# Antibody mutations at a helical surface of a stress-response A/B barrel protein

The site on this bacterial stress-response A/B barrel domain-containing protein posed a problem of mixed chemistry. Its helices presented alanine, proline and branched aliphatic side chains among acidic and basic ones, and covering such a surface risks stripping water from charged groups without giving them a partner. All structures and binding effects described here were computed, not measured.

Target sequence: MIRHILLIAFKAGTQADDIAAVRAAFLDIPARVNGVVAVEWGQNDSPWGRAEGFTHSVLMTFADEAARQRYLPHPDHEALKAIFRPVLDRIIVLDYTLQAKDAVSL

Starting antibody Fv: VH: EVTLKESGPALVKPTQTLTLTCTFSGFSSTDSFFIVGWIRQPPGKALEWLANIFGGNLKAYNPSLKNRLTISKDTSKNQVVLTMTNMDPVDTATYYCARLGAPALDVWGQGTMVTVSS VL: DIQMTQSPSSLSASVGDRVTITCLASEDIDDDLAWYQQKPGKAPKLLIYAADYLQSGVPSRFSGSGSGTDYTLTISSLQPEDFATYYCQQYYDYPYTFGGGTKVEIK

The predicted pose of the binder on its target:
């Protein structure tokens, strides 16, 4: 399992309907790209005051490295970027491979 | 099969508003990955991108023309509509609609010639 | 805006010749480049996307290469039906921009 984490800041004046269109495209990725097993979308509600202007996050999970490698050049990944770029101000991307020793489930 | 076809007036007078309709088939405007764009080409000149419309009514406009352009879609009719205000003779061109298939403009309409003249 | 400079503006060649057309972007476009063929009175037709991927149904004599700011379309053995104008286009950032075109004439 590979976690692919995006922190998103939208351009000033981006409307709620525009954000909803980006959200819909991200949430459709698992149905379009083999090996993307989960996508989560979240609006930042952290009370800590440390968001640095980022307002939203996407957590995408790849089944394995082969799935991530299929996603990178995938036409629907490129289409997602075309949908996202008109409203994107800043993005931070962090990936890690999940290891059993690095997780605890209750 | 994916197809697109442009329709609208062949002749427009200066200062009038141009309305062009793109009728498409073979794909859905309710798809979250729906992208249709408009491109124009003055006679003997290069192509110019005008606007895109996406799923969920997200839009992108060429900033050089943004105050003159409006793009919309009618899901029930499988249509995308471009409106361009304050037409001028320099806007004389063939106007195309095209699908932006990932990652490029992979299916084009035949184009419609619009002449702006007194 | 990303400027696309295409050269040459025109060329003449014989059937069977190798033809190259170049496209220079004003900044790195990360291989987000397409090539189109346009015949007189017709809509453009996509040939190449992502700098070097051949669109389905396009003859294998067409190929793309390059990276960063410098891109090339090659026709390995020019055919009579290749008489057309060719355009490059970047889709890295909005607004999308096209090169000025290269008119290819067959001798």
């Amino acid at each position: 399992m590979i976690r692919h984490i995006l922190l998103i800041a939208f351009k000033a004046g981006t409307q709620a309907d525009d954000i909803a269109a980006v959200r819909a495209a991200f949430l459709d990725i698992p149905a379009r790209v083999n090996g993307v097993v989960a996508v989560e979308w979240g609006q930042n509600d952290s009370p800590w005051g440390r968001a640095e202007g980022f307002t939203h996050s996407v957590l995408m999970t790849f089944a394995d490295e082969a799935a991530r490698q299929r996603y990178l050049p995938h036409p629907d990944h490129e289409a997602l970027k075309a949908i996202f770029r008109p409203v994107l101000d800043r993005i931070i991307v962090l990936d890690y491979t999940l290891q059993a020793k690095d997780a605890v489930s209750l | 099969e994916v197809t697109l076809k442009e329709s609208g007036p062949a002749l427009v007078k200066p200062t009038q508003t141009l309305t062009l309709t793109c009728t498409f088939s073979g794909f859905s405007s309710t798809d979250s990955f729906f992208i249709v764009g408009w491109i124009r080409q003055p006679p003997g000149k290069a192509l110019e991108w005008l606007a895109n419309i996406f799923g969920g009514n997200l839009k992108a406009y060429n900033p050089s023309l943004k105050n003159r352009l409006t793009i919309s879609k009618d899901t029930s009719k499988n249509q995308v509509v471009l409106t361009m205000t304050n037409m001028d003779p320099v806007d004389t061109a063939t106007y195309y609609c095209a699908r932006l298939g990932a990652p490029a403009l992979d299916v084009w309409g035949q184009g419609t010639m619009v002449t702006v003249s007194s | 805006d990303i400027q696309m400079t295409q050269s040459p503006s025109s060329l003449s060649a014989s059937v069977g010749d190798r033809v190259t057309i170049t496209c220079l972007a004003s900044e790195d476009i990360d291989d987000d480049l397409a090539w189109y063929q346009q015949k007189p009175g017709k809509a453009p037709k996509l040939l190449i996307y992502a700098a070097d991927y051949l669109q389905s149904g396009v003859p294998s004599r067409f190929s793309g290469s390059g990276s960063g700011t410098d891109y090339t379309l090659t026709i390995s053995s020019l055919q009579p039906e290749d008489f057309a104008t060719y355009y490059c286009q970047q889709y890295y950032d909005y607004p999308y921009t096209f090169g000025g075109g290269t008119k290819v004439e067959i001798k």

Antibody residues carry the prefix H: (heavy) or L: (light), and target residues have none. Numbering is sequential along each chain. Each variant was made from, and compared with, the best design so far, called the parent sequence.

In the starting model, H:Phe33 of CDR-H1 lay against a largely nonpolar patch including Ala25, Ile29, Ala79, Leu80 and Ile83, while H:Asp31 paired with Arg32. CDR-H2 covered Ile83 and Pro86, CDR-H3 met Pro75 and Glu78, and CDR-L3 hydrogen-bonded to Ala82 and Arg85.

## 1. H:F54L, H:L58M, H:A60V and H:A102S

These mutations gave a better predicted binder, which became the parent sequence. H:Leu54 kept only the Ile83 contact of the phenylalanine, while H:Met58 stayed on Asp18 and exchanged Ile83 for Pro86 and Val87. H:Val60 and H:Ser102 remained on Pro86 and Pro75, respectively. Flexible methionine may have fitted the nonpolar end of the helix better, but no mutation was tested alone.

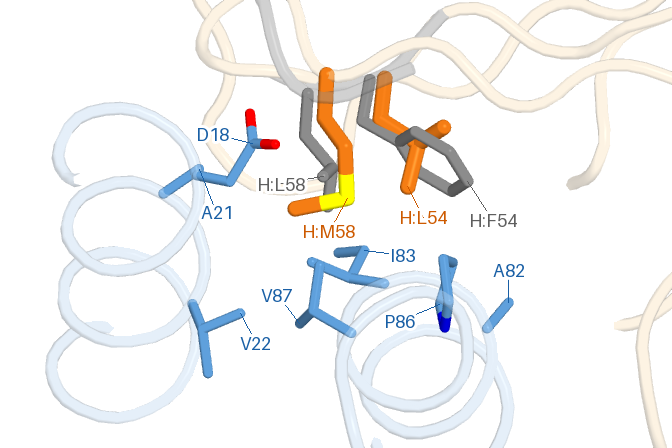
H:L58M and H:F54L near Asp18, Ile83, Pro86 and Val87, with old side chains in gray, new ones in orange and target residues in blue. Dashes in these pictures mark polar contacts in a single prediction; the description keeps to bonds found in a majority of the models.

## 2. H:P103F

Predicted binding was much weaker with H:P103F, and it was discarded. The CDR-H3 proline had rested against Pro75 and Glu78, whereas phenylalanine touched only Glu78. The compact proline ring probably provided both a close fit and a restrained loop.

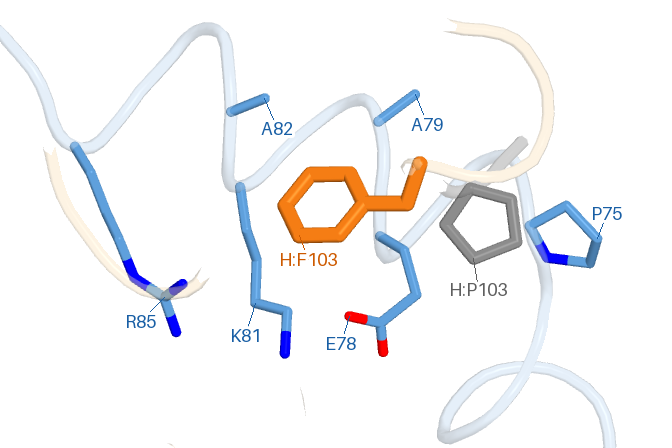
H:P103F beside Pro75, Glu78 and Ala79.

## 3. H:T30D

H:T30D was predicted to be neutral and was not kept. Neither side chain at this CDR-H1 position engaged the target consistently, so the added charge presumably faced solvent.

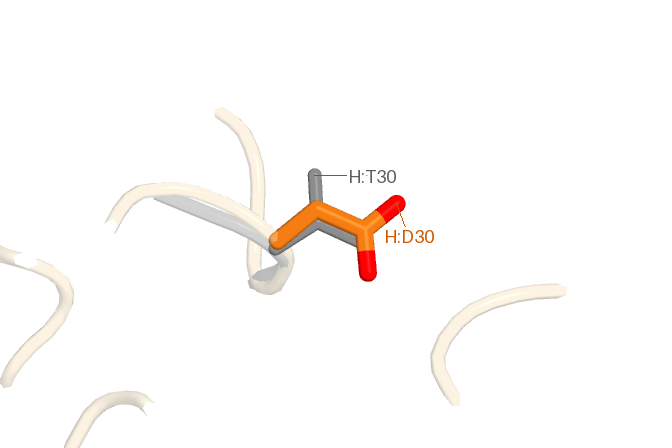
H:T30D, with no target residue close enough to be drawn.

## 4. H:S32F

The H:S32F variant was a much poorer predicted binder and was dropped. Phenylalanine lay against Ala24 and Asp28 but could not reproduce the serine's hydrogen bond to Asp28, and H:Ile35 lost contact with Ile83. A bulky ring beside a carboxylate may have both shielded it from water and displaced the loop.

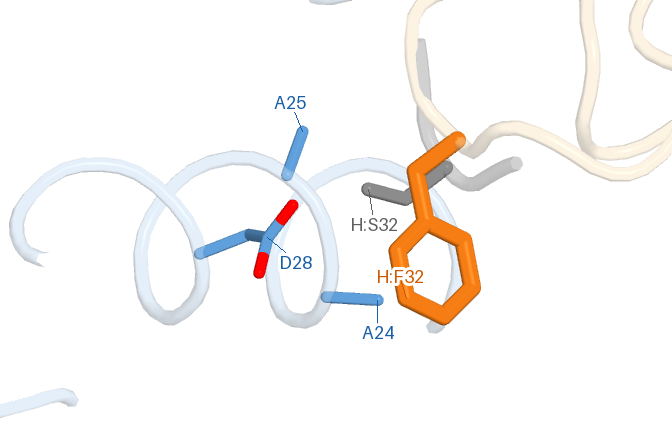
H:S32F beside Ala24, Ala25 and Asp28.

## 5. H:F33R, L:Y92Q and L:Y94I

This combination was predicted to be strongly deleterious, leaving the parent sequence unchanged. H:Arg33 formed a salt bridge with Asp76, but abandoned the nonpolar patch and approached the positively charged Arg32. L:Gln92 hydrogen-bonded to Arg85, whereas L:Ile94 lost the tyrosine's bond to the Ala82 backbone and its contact with Pro86. The new ion pair apparently could not offset the losses in both chains.

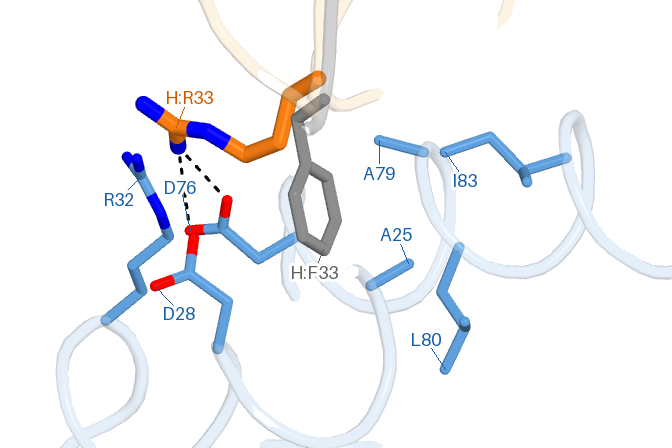
H:F33R among Ala25, Arg32, Asp76 and Ile83.

## 6. H:F33L, H:A104D and L:Y92M

Predicted binding was stronger with these mutations, and all were carried forward. H:Leu33 retained the phenylalanine's partners except Ile29, H:Asp104 made no persistent contact, and L:Met92 only grazed Arg85. Elsewhere, H:Ile35 reached Ala79, H:Gly101 formed a main-chain hydrogen bond with the Ala79 backbone, and L:Tyr49 bonded to the Pro73 backbone. The smaller leucine may have let neighboring loops settle closer, although its contribution was not isolated.

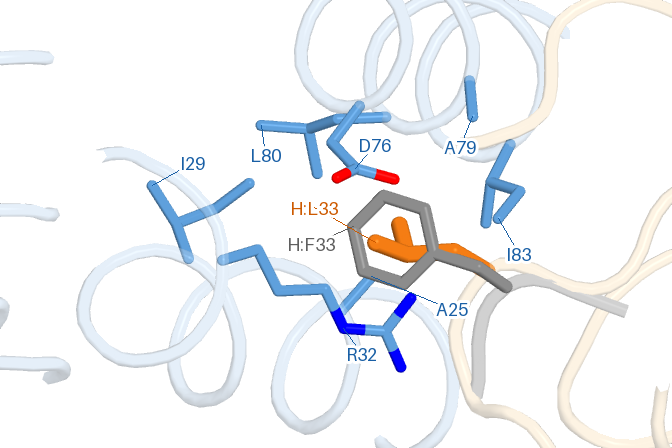
H:F33L among Ala25, Ile29, Ala79, Leu80 and Ile83.

## 7. H:L54F, H:M58I, H:G101R and L:Y96F

This variant was a far poorer predicted binder and was set aside. H:Phe54 regained Ala82 and Pro86, but H:Ile58 lost Ile83 and Val87, and L:Phe96 lost a marginal contact with Ala82. H:Arg101 traded the backbone bond to Ala79 for a salt bridge with Asp76, again placing positive charge near Arg32. Crowding and repulsion there were plausible contributors.

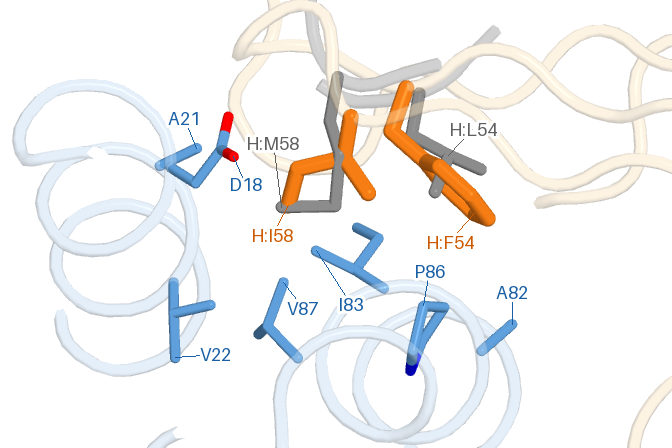
H:M58I and H:L54F near Asp18, Ala82, Ile83 and Pro86.

## 8. H:L105K

H:L105K was predicted to be beneficial and entered the parent sequence. Leucine had made no lasting contact, whereas lysine formed a salt bridge with Asp76. Hydrogen bonds also appeared from H:Ser102 to Asp76 and from H:Ser32 to Arg32. These gains apparently outweighed lost packing at Ala79 and Leu80 and the approach of H:Asp104 to Asp76. Unlike the earlier arginines, this lysine reached the acid without a close encounter with Arg32.

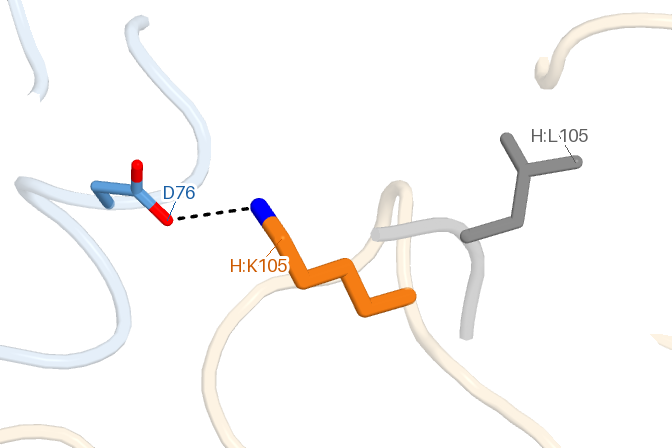
H:L105K beside Asp76.

## 9. H:D31W, H:S32E and H:M58R

Predicted binding was much weaker for this set, which was not retained. The complex could not be modelled reliably, so its contacts offered no explanation. In the parent sequence, H:Asp31 had paired with Arg32, H:Ser32 had bonded to Asp28 and Arg32, and H:Met58 had covered Pro86 and Val87. Removing that salt bridge and placing glutamate near Asp28 could both have been costly.

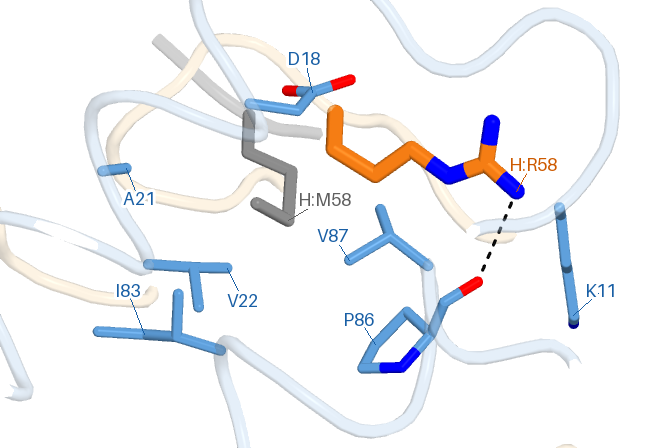
H:M58R with Asp18, Ile83, Pro86 and Val87.

## 10. H:G55P

H:G55P produced a better predicted binder and was adopted. Glycine had only brushed Ala21, while proline settled against Ile83. H:Leu54 gave up Ile83 in turn, and H:Met58 left Pro86 and Val87. Packing alone thus did not clearly explain the gain, and proline may also have stiffened CDR-H2 in a suitable conformation.

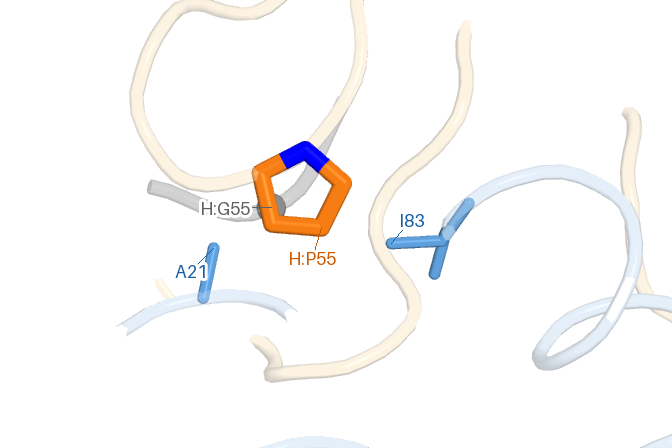
H:G55P near Ala21 and Ile83.

## 11. L:M92Q

Predicted binding was essentially unchanged by L:M92Q, so methionine stayed. In the current parent sequence, L:Met92 hydrogen-bonded to Arg85 through its backbone, and glutamine did the same. A main-chain interaction would be expected to tolerate this exchange.

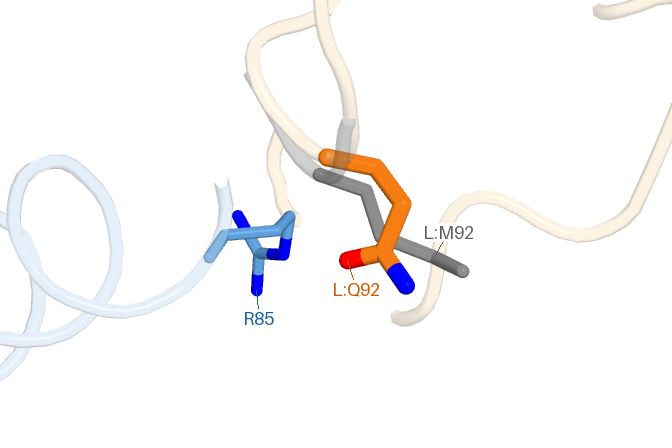
L:M92Q beside Arg85.

## 12. H:D31E, H:L33Y and L:Y49R

These mutations were predicted to be deleterious together and were discarded. H:Glu31 lost the Arg32 salt bridge despite keeping its charge. H:Tyr33 bonded to the Ala25 backbone and reached Leu80, and the framework residue L:Arg49 paired with Glu78, but the bond between H:Gly101 and Ala79 disappeared. An aromatic ring at H:33 may have held CDR-H3 away from the helix, though the separate effects were unresolved.

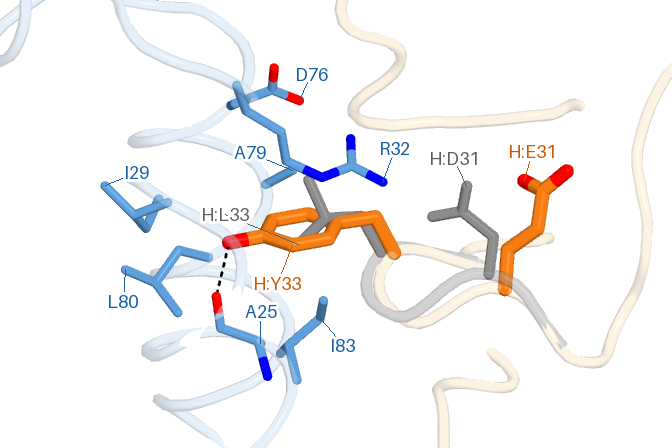
H:L33Y and H:D31E near Ala25, Arg32, Ala79 and Leu80.

## 13. L:D93S

L:D93S was predicted to be neutral and was not carried forward. Aspartate had made only glancing contact with Arg85 and serine made no stable contact, suggesting that this charge contributed little.

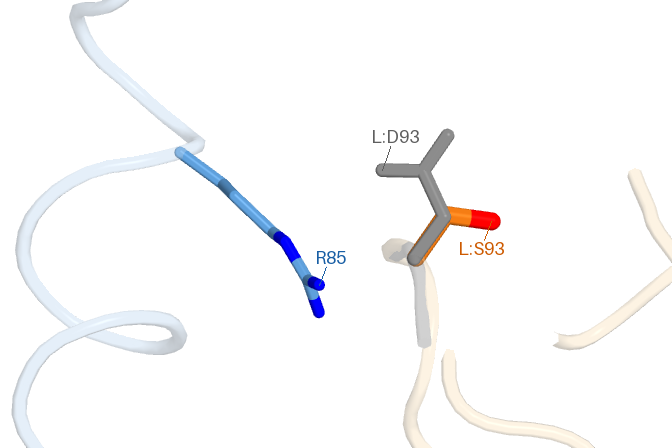
L:D93S near Arg85.

## 14. H:L33I, H:P103K and L:M92Q

This variant was a comparable predicted binder and did not replace the parent sequence. H:Ile33 kept the leucine's partners except Ala25, H:Lys103 only skimmed Pro75, and L:Gln92 preserved the backbone bond to Arg85. The H:Gly101 bond and the salt bridges from L:Asp32 to Lys81 and Arg85 were lost, while CDR-H2 recovered contacts with Ile83 and Val87, possibly in compensation. Proline at H:103 therefore appeared replaceable in this setting, suggesting that the penalty in variant 2 owed much to aromatic bulk.

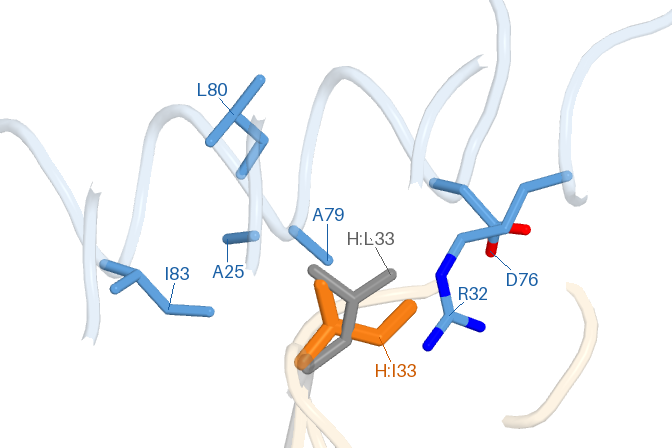
H:L33I among Ala25, Arg32, Asp76, Ala79 and Ile83.

## 15. H:G101Q, L:Y91L and L:D93E

Predicted binding was weaker with these mutations, and none was kept. H:Gln101 made only faint contacts and lost the backbone bond to Ala79, while H:Ser102 lost its bond to Asp76. L:Leu91 exchanged packing against Glu78 for a backbone bond to Arg85, and L:Glu93 did not engage the target. As in variant 7, a long side chain at H:101 may have obstructed close approach, although neither variant isolated it.

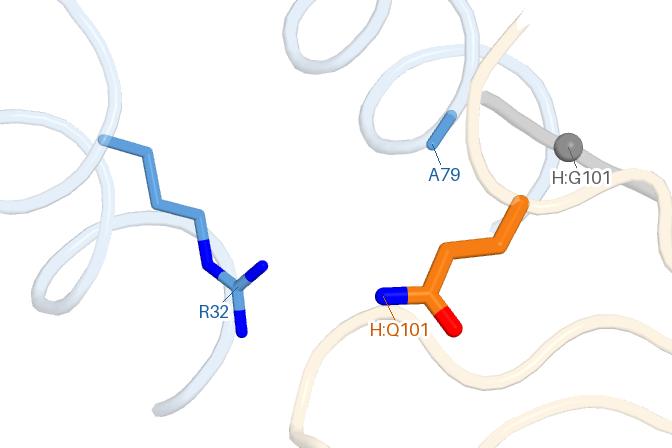
H:G101Q near Arg32 and Ala79.

## Resulting design and target preferences

Variant 10 was the best overall and a much better predicted binder than the starting Fv, with a confidently modelled interface. It carried H:F33L, H:F54L, H:G55P, H:L58M, H:A60V, H:A102S, H:A104D, H:L105K and L:Y92M.

Final sequence: VH: EVTLKESGPALVKPTQTLTLTCTFSGFSSTDSLFIVGWIRQPPGKALEWLANILPGNMKVYNPSLKNRLTISKDTSKNQVVLTMTNMDPVDTATYYCARLGSPDKDVWGQGTMVTVSS VL: DIQMTQSPSSLSASVGDRVTITCLASEDIDDDLAWYQQKPGKAPKLLIYAADYLQSGVPSRFSGSGSGTDYTLTISSLQPEDFATYYCQQYMDYPYTFGGGTKVEIK

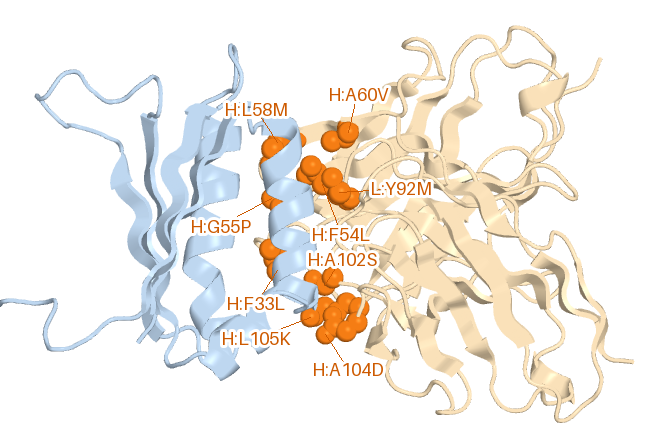
The final complex, with the target in pale blue, the antibody in pale orange and side chains that differ from the start as orange spheres.

The predictions favored a compact nonpolar center, with an aliphatic residue at H:33 over Ala79 and Ile83, proline at H:55 against Ile83, and glycine at H:101 beside the Ala79 backbone. Around it, they favored matched polar partners: aspartate at H:31 for Arg32, serine at H:32 for Asp28, and lysine at H:105 for Asp76. The light chain added hydrogen bonds from L:Tyr94 and the L:92 backbone. Single mutations supported H:Ser32, H:Pro55 and H:Lys105 most directly, while H:30, L:92 and L:93 tolerated the individual changes tried.

The predictions disfavored phenylalanine at H:32 or H:103. With less certainty, because these came in combinations, they also disfavored long side chains at H:101, loss of the H:Asp31 salt bridge, and arginines that reached Asp76 only by crowding Arg32.